Our starting design was a nanobody of 122 residues, modelled against a methyltransferase from the Terrabacteria group.

The target sequence: MRIFVNHHSDSSTIHASVTNIIQKEIDHRLDTLDCYLLFSKRIEQLKINILKFFIEAKALNKQIIGYGAPAKGNTLLNYCGIGKEFLAYTVDKNPHKQNLLLPGTRIPIKSPEEIKRTKPDYILILPWNLKDEIMKECSFIREWGGKFLVTIPEVEVIEP

The starting nanobody: QVQLVESGGGLVQAGASLRLSCAASGSNSETEIHLVGWYRQAPGKQRELVAAILEIFDLPNYADSVKGRFTISRDRAKNMVYLQMNSLKPEDTAVYYCNFNYEYRGKRYNSWGQGTQVTVSS

The predicted pose of the binder on its target:
Amino acid sequence: MRIFVNHHSDSSTIHASVTNIIQKEIDHRLDTLDCYLLFSKRIEQLKINILKFFIEAKALNKQIIGYGAPAKGNTLLNYCGIGKEFLAYTVDKNPHKQNLLLPGTRIPIKSPEEIKRTKPDYILILPWNLKDEIMKECSFIREWGGKFLVTIPEVEVIEP
Amino acid sequence: QVQLVESGGGLVQAGASLRLSCAASGSNSETEIHLVGWYRQAPGKQRELVAAILEIFDLPNYADSVKGRFTISRDRAKNMVYLQMNSLKPEDTAVYYCNFNYEYRGKRYNSWGQGTQVTVSS
């Protein structure tokens, strides 16, 4: 947060300029405050719902793994506090990302071939805008009853 | 500062579709965009939220009156925001404004376009 101060060269002109800047900050808050509050409440509830799903899955010994390593997906995991104890690994087709760790959570990034080896119960689609493509590519998980999980815009389990 | 230019408004009949576009310019690597959205203002009414995206998660939200009919989308590569408006109704008649809420060097800013008129006749 930055505080503006008056200049010394012309106090009435400087004061008017500072007053205009302050009014712009107030107008900014009045214009969009309801939108900020709505999203803040919605994202807090989403975090609760995501955590409920992961805790229940853990209690039932269900394996959840991720698909992808996008920045926004990793930000969501860090926001929710979901680490490798809940999400064993994520896969990415990009070989340059494989055998690395997601920032913060340190979840390992593996080759997509790992899915067939471990046969997870759920695949969390981290690049949620690509869910249709990923579900098509990974439809083989139906062979062991695996399912897809998306968290944006809402927590949803999707049958392959 | 982020500058916004809306386009795509017009006069249409009820039941028609329109797609609004918002071109943003003037951002750089230090510009942290928080919210992008569309607001509207009908004559004699206050400006109201239509749809917005929470940038960090690509999470959209819609006013109840437009849910299921309007879709907001974001093209980050072109720095564009779109509003696809389907099944238009006379009550959708308004000036539509694009809005970017962002942070630059620790200060929050709220940029608005000049608006684009949408008129829906019965």

Numbering runs sequentially along each chain, without an antibody scheme. The nanobody leaned mostly on CDR2, which surrounded the target's helical F39 and reached toward its K72, L76 and W128. CDR1, CDR3 and the framework met the target between H28 and F39. Every structure was computed, and calculation, rather than measurement, decided whether an edit strengthened binding, weakened it or left it alone.

## Mutant 1: E55Q+L59F

We began in CDR2 with E55Q+L59F. E55 had no steady partner, while L59 lay against the target's F39, R42, I152 and P153. The mutant greatly underperformed the starting design in silico and could not be placed reliably. Perhaps the ring was too bulky, but either edit could have been responsible.

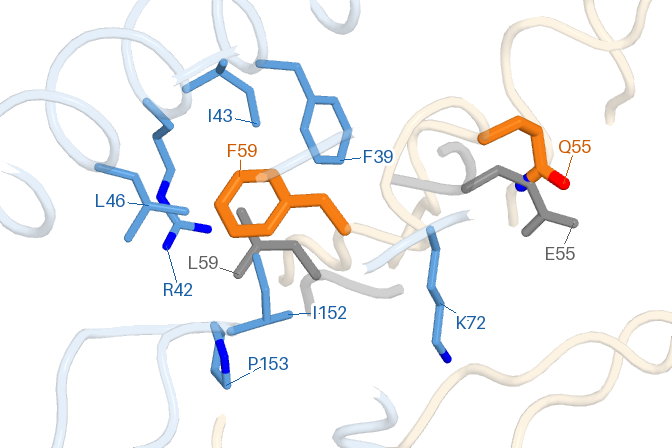
E55Q+L59F near target F39, R42 and K72, with old side chains gray, new ones orange and target residues blue. In every panel, a dashed line is a polar contact in that particular model; the text follows the consensus of the predictions, so the two can differ.

## Mutant 2: F57V

F57V shrank a CDR2 residue that touched target I43, T75, L76 and W128. It underperformed in silico. Valine reached only L76, and the binder's D58 traded its salt bridge with target K72 for contact with W128. Valine was probably too small for this largely hydrophobic patch.

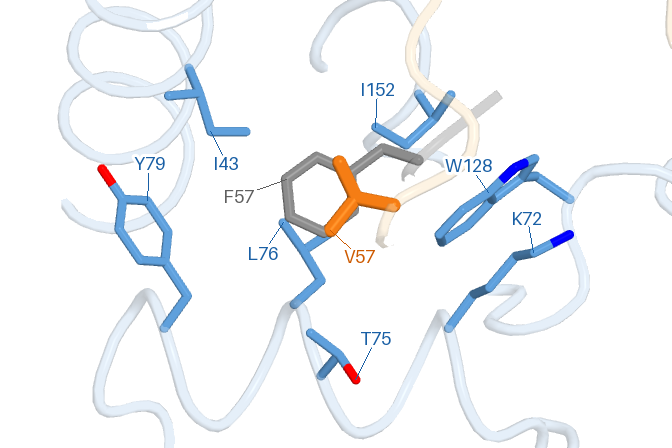
F57V beside target I43, T75, L76 and W128.

## Mutant 3: L59T

L59T put a small, polar side chain in place of the leucine against target F39 and I152. In silico it underperformed badly, with no dependable pose. Threonine presumably covered too little of that greasy surface.

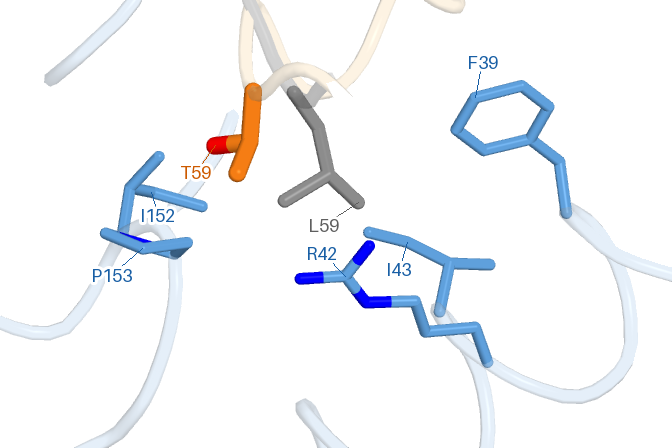
L59T laid onto the earlier design's pose, near target F39, R42 and I152.

## Mutant 4: L59Y

What about a larger residue against target F39 and I152? L59Y underperformed by a wide margin in silico, its placement uncertain. Together, the substitutions here suggested a need for leucine's size and aliphatic shape. The starting design remained the incumbent.

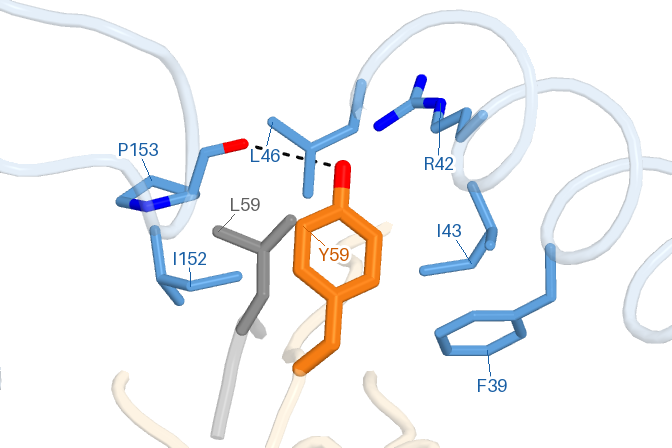
L59Y among target F39, R42, I152 and P153.

## Mutant 5: L54I+N110Y

L54I+N110Y changed a CDR2 leucine resting on target F39 and a CDR3 asparagine touching target H28. The pair underperformed in silico and was dropped. Isoleucine added target I43 and tyrosine added target T32, but the binder's L59 lost F39 and I152, and its F57 lost a backbone hydrogen bond to W128. Disturbing CDR2 may have outweighed the gains, though neither edit was tested alone.

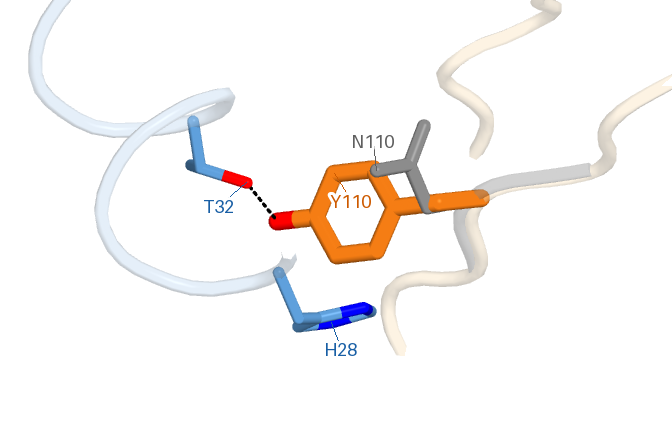
N110Y near target H28 and T32, with the old binder laid onto the new pose.

## Mutant 6: L35N+F57W

Next came L35N+F57W. In CDR1, L35 touched target C35, Y36 and F39, while F57 occupied the patch around target L76. This mutant outperformed in silico and became the incumbent.

The pose shifted. N35 hydrogen-bonded to the backbone of target R29, and the binder's E32 formed a salt bridge with that arginine. W57 reached target I26 and Y79 and hydrogen-bonded to T75 and the K72 backbone. The new polar contacts plausibly helped, but this comparison could not divide the credit.

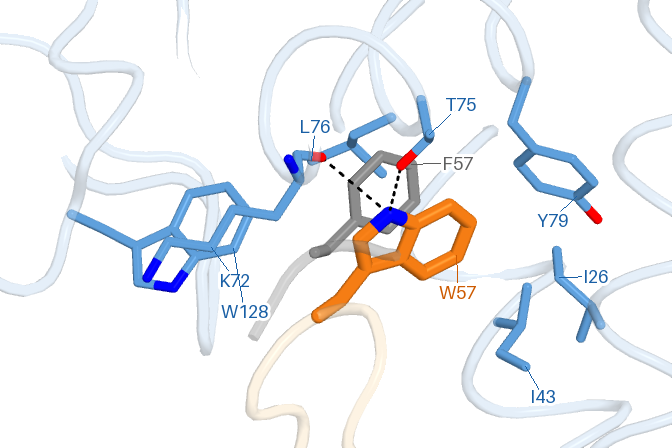
F57W among target I26, K72, T75, Y79 and W128.

## Mutant 7: L54Y

L54Y enlarged a leucine now nestled against target L30, F39 and I43. In silico, it underperformed the incumbent. Tyrosine kept F39 and I43, but the binder moved and CDR1 lost its hold on target R29. The ring likely needed more room than this pose allowed.

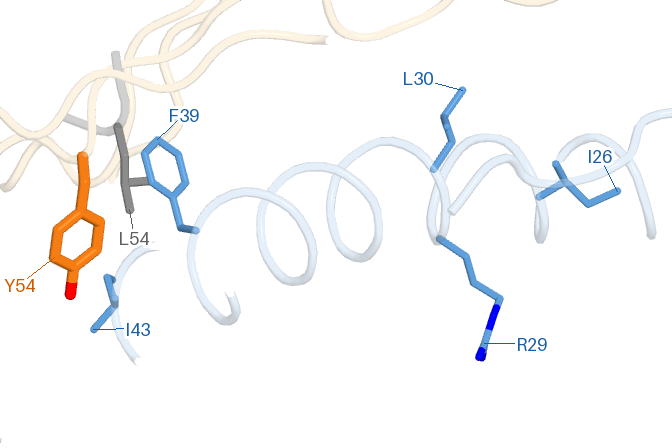
L54Y beside target R29, L30, F39 and I43.

## Mutant 8: R108K

In CDR3, R108K replaced an arginine that hydrogen-bonded to target H28 and formed a salt bridge with target D31. Lysine outperformed it in silico and was carried forward. It stayed against both residues, while the binder's H34 and Y39 gained hydrogen bonds to target D31 and D34, respectively. The slimmer cation may have let these neighbours settle closer.

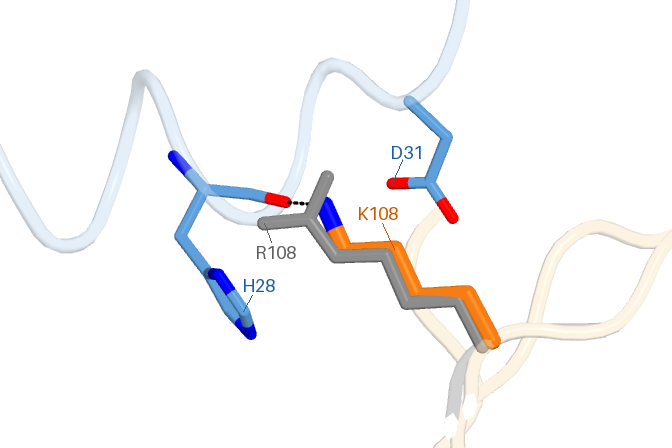
R108K next to target H28 and D31.

## Mutant 9: N61F

N61F altered a CDR2 asparagine that touched target L38, F39 and R42 and hydrogen-bonded to the L38 backbone. The mutant underperformed in silico. Phenylalanine kept L38 and F39 but lost R42 and the hydrogen bond, and the bonds just gained by H34 and Y39 disappeared. Extra hydrophobic surface apparently could not replace a well-placed amide.

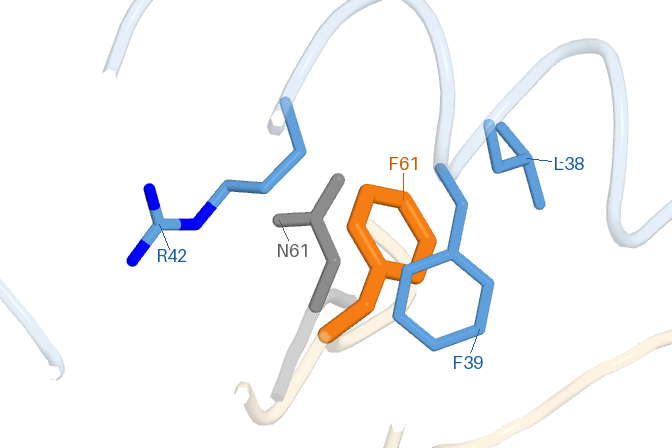
N61F against target L38, F39 and R42.

## Mutant 10: N110S

N110S trimmed a CDR3 residue that by now had no lasting target contact. It outperformed in silico, giving us a new incumbent. Serine had no steady partner either, but the binder's N35 gained a hydrogen bond to the target's L30 backbone, and L54 reached target R29. The benefit was probably indirect.

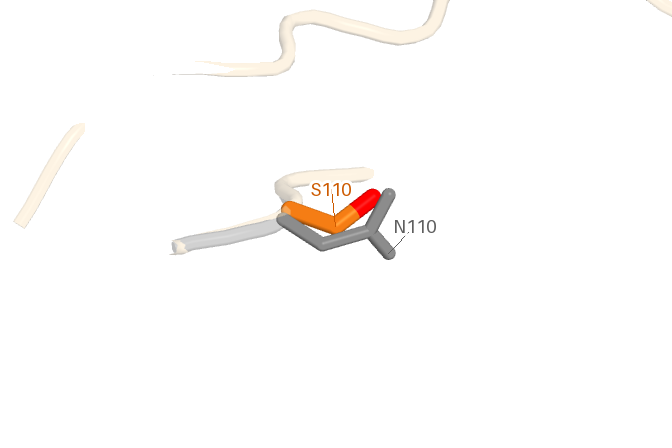
N110S, with no target residue close enough to be drawn.

## Mutant 11: N101D

N101D gave a negative charge to a CDR3 position resting on target D31. In silico, the aspartate underperformed. It stayed beside D31, and the binder's hydrogen bonds to target L30 and D34 were lost. Repulsion between the carboxylates was the likely cause.

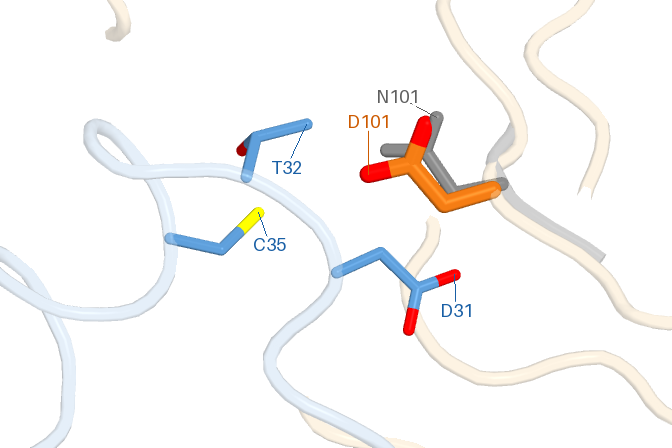
N101D near target D31, T32 and C35.

## Mutant 12: I53L

I53L swapped isomers at a CDR2 position that only grazed target F39. It underperformed heavily in silico. Leucine grazed F39 too, yet the binder's W57 lost target I22 and its K108 lost a salt bridge to target D31. The local contacts did not explain so large a drop; perhaps isoleucine's branching supported the loop.

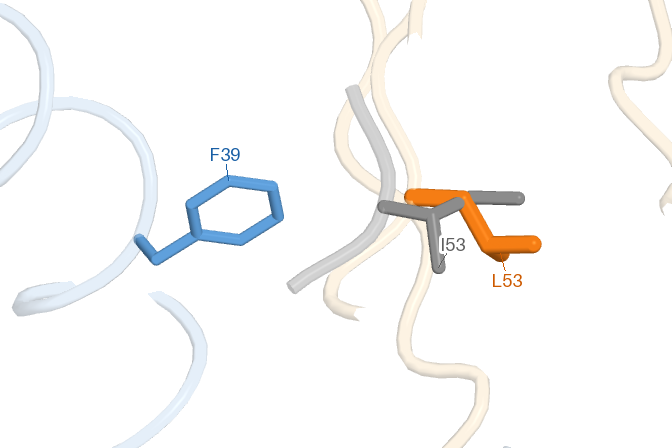
I53L near target F39.

## Mutant 13: N35L

N35L restored the original leucine, replacing the amide bonded to the backbone of target R29 and L30. The reversion greatly underperformed in silico. Leucine returned to target C35, Y36 and F39, the pose shifted, and the binder's E32 lost its salt bridge. This isolated position 35 and suggested that asparagine held the newer pose in place.

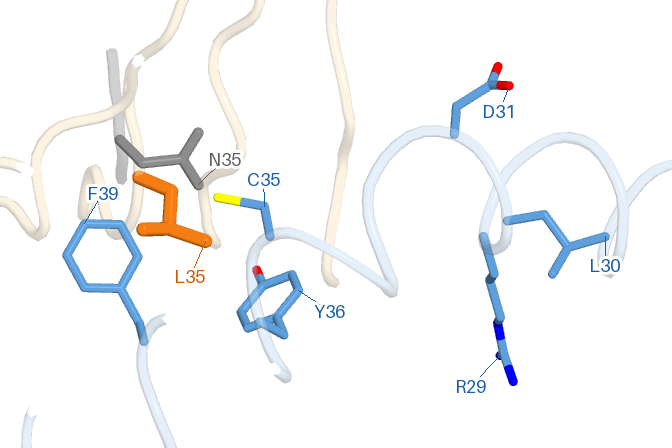
N35L among target R29, L30, C35, Y36 and F39.

## Mutant 14: W57F

W57F undid the companion edit. Tryptophan spanned target I22, I26, K72, T75, L76, Y79 and W128. Phenylalanine outperformed it in silico, and this mutant became the incumbent. The smaller ring kept I26, T75, L76 and Y79 without tryptophan's hydrogen bonds, while the binder's I56 gained target E25 and I26. Phenylalanine seemed to fill the patch, as valine had not in the earlier pose, while leaving its neighbours room.

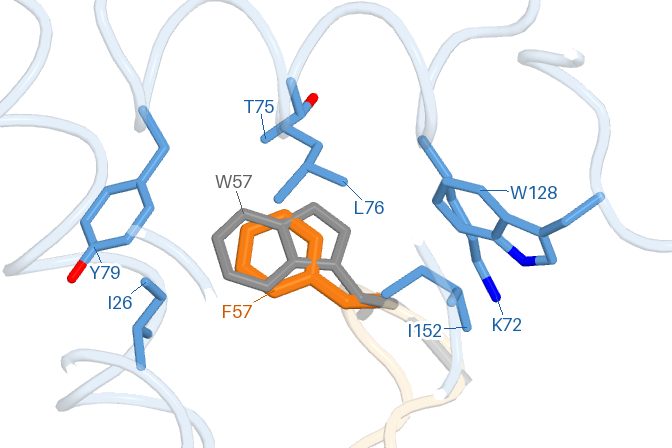
W57F among target I26, T75, L76 and Y79.

## Mutant 15: E103H

E103H replaced a CDR3 glutamate hydrogen-bonded to target H28. In silico, it underperformed severely. Histidine still bonded to H28, but the binder's N35 and P60 lost hydrogen bonds to target L30 and R42, respectively. The lost charge or added ring may have unsettled the wider interface, though the local contacts gave no clear answer.

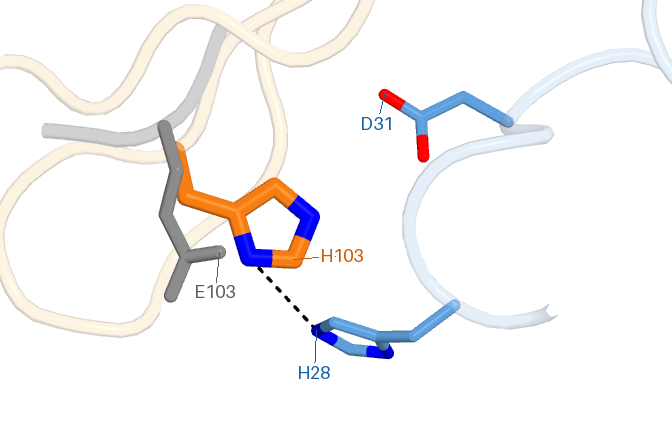
E103H beside target H28 and D31.

## Mutant 16: N35F

N35F put an aromatic ring where asparagine bonded to the target's R29 and L30 backbone. It underperformed the incumbent by a large margin in silico. Like leucine, it settled on target C35, Y36 and F39, the pose shifted, and CDR1 let go of R29. Hydrophobic packing again seemed a poor substitute for those hydrogen bonds.

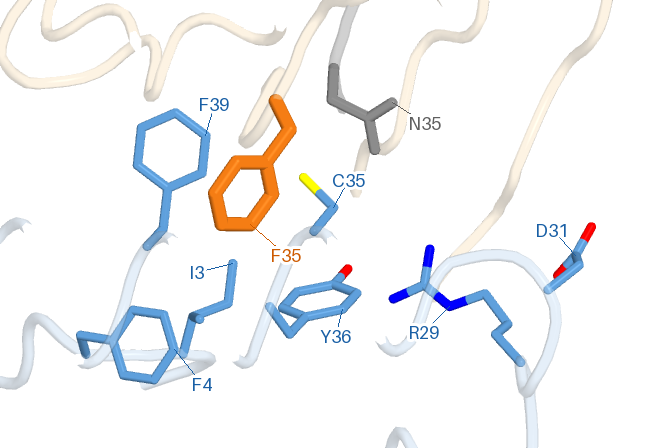
N35F near target R29, C35, Y36 and F39.

## What the predictions favored

The best design was mutant 14, carrying L35N+R108K+N110S, and it far outperformed the start in silico.

Its sequence: QVQLVESGGGLVQAGASLRLSCAASGSNSETEIHNVGWYRQAPGKQRELVAAILEIFDLPNYADSVKGRFTISRDRAKNMVYLQMNSLKPEDTAVYYCNFNYEYRGKKYSSWGQGTQVTVSS

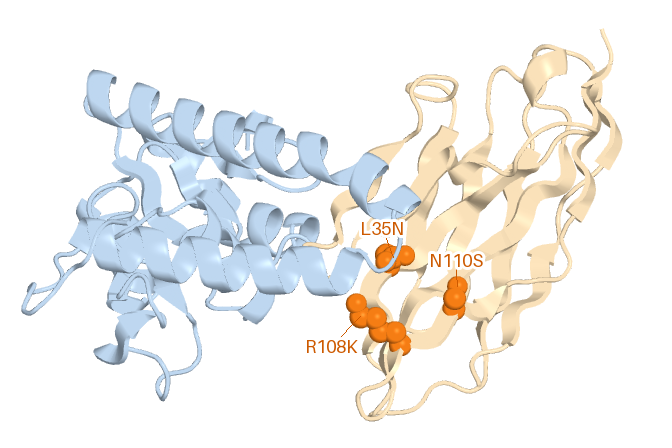
The whole final complex, with the target pale blue, the binder pale orange and the side chains of L35N+R108K+N110S as orange spheres.

So what did this target want? The predictions favored a closely fitted hydrophobic CDR2: leucines at 54 and 59 around the target's F39, phenylalanine at 57 against its I26, L76 and Y79, and isoleucine kept at 53. Alongside them, the binder's D58 paired with target K72, and its N61 bonded to the target's L38 backbone.

Along the target's H28 to D31 stretch, the predictions favored polar partners. Asparagine at binder position 35 reached the backbone, E32 paired with target R29, E103 met target H28, and lysine at 108 complemented target D31. A small serine suited position 110, just off the interface.

The things to avoid, by these predictions, were hydrophobic replacements for the binder's amides at 35 and 61, a negative charge at 101, histidine at 103, and resizing the hydrophobic residues at 54, 57 and 59. A side chain that touched more of the target did not necessarily improve predicted binding; what happened to its neighbours often seemed to matter as much.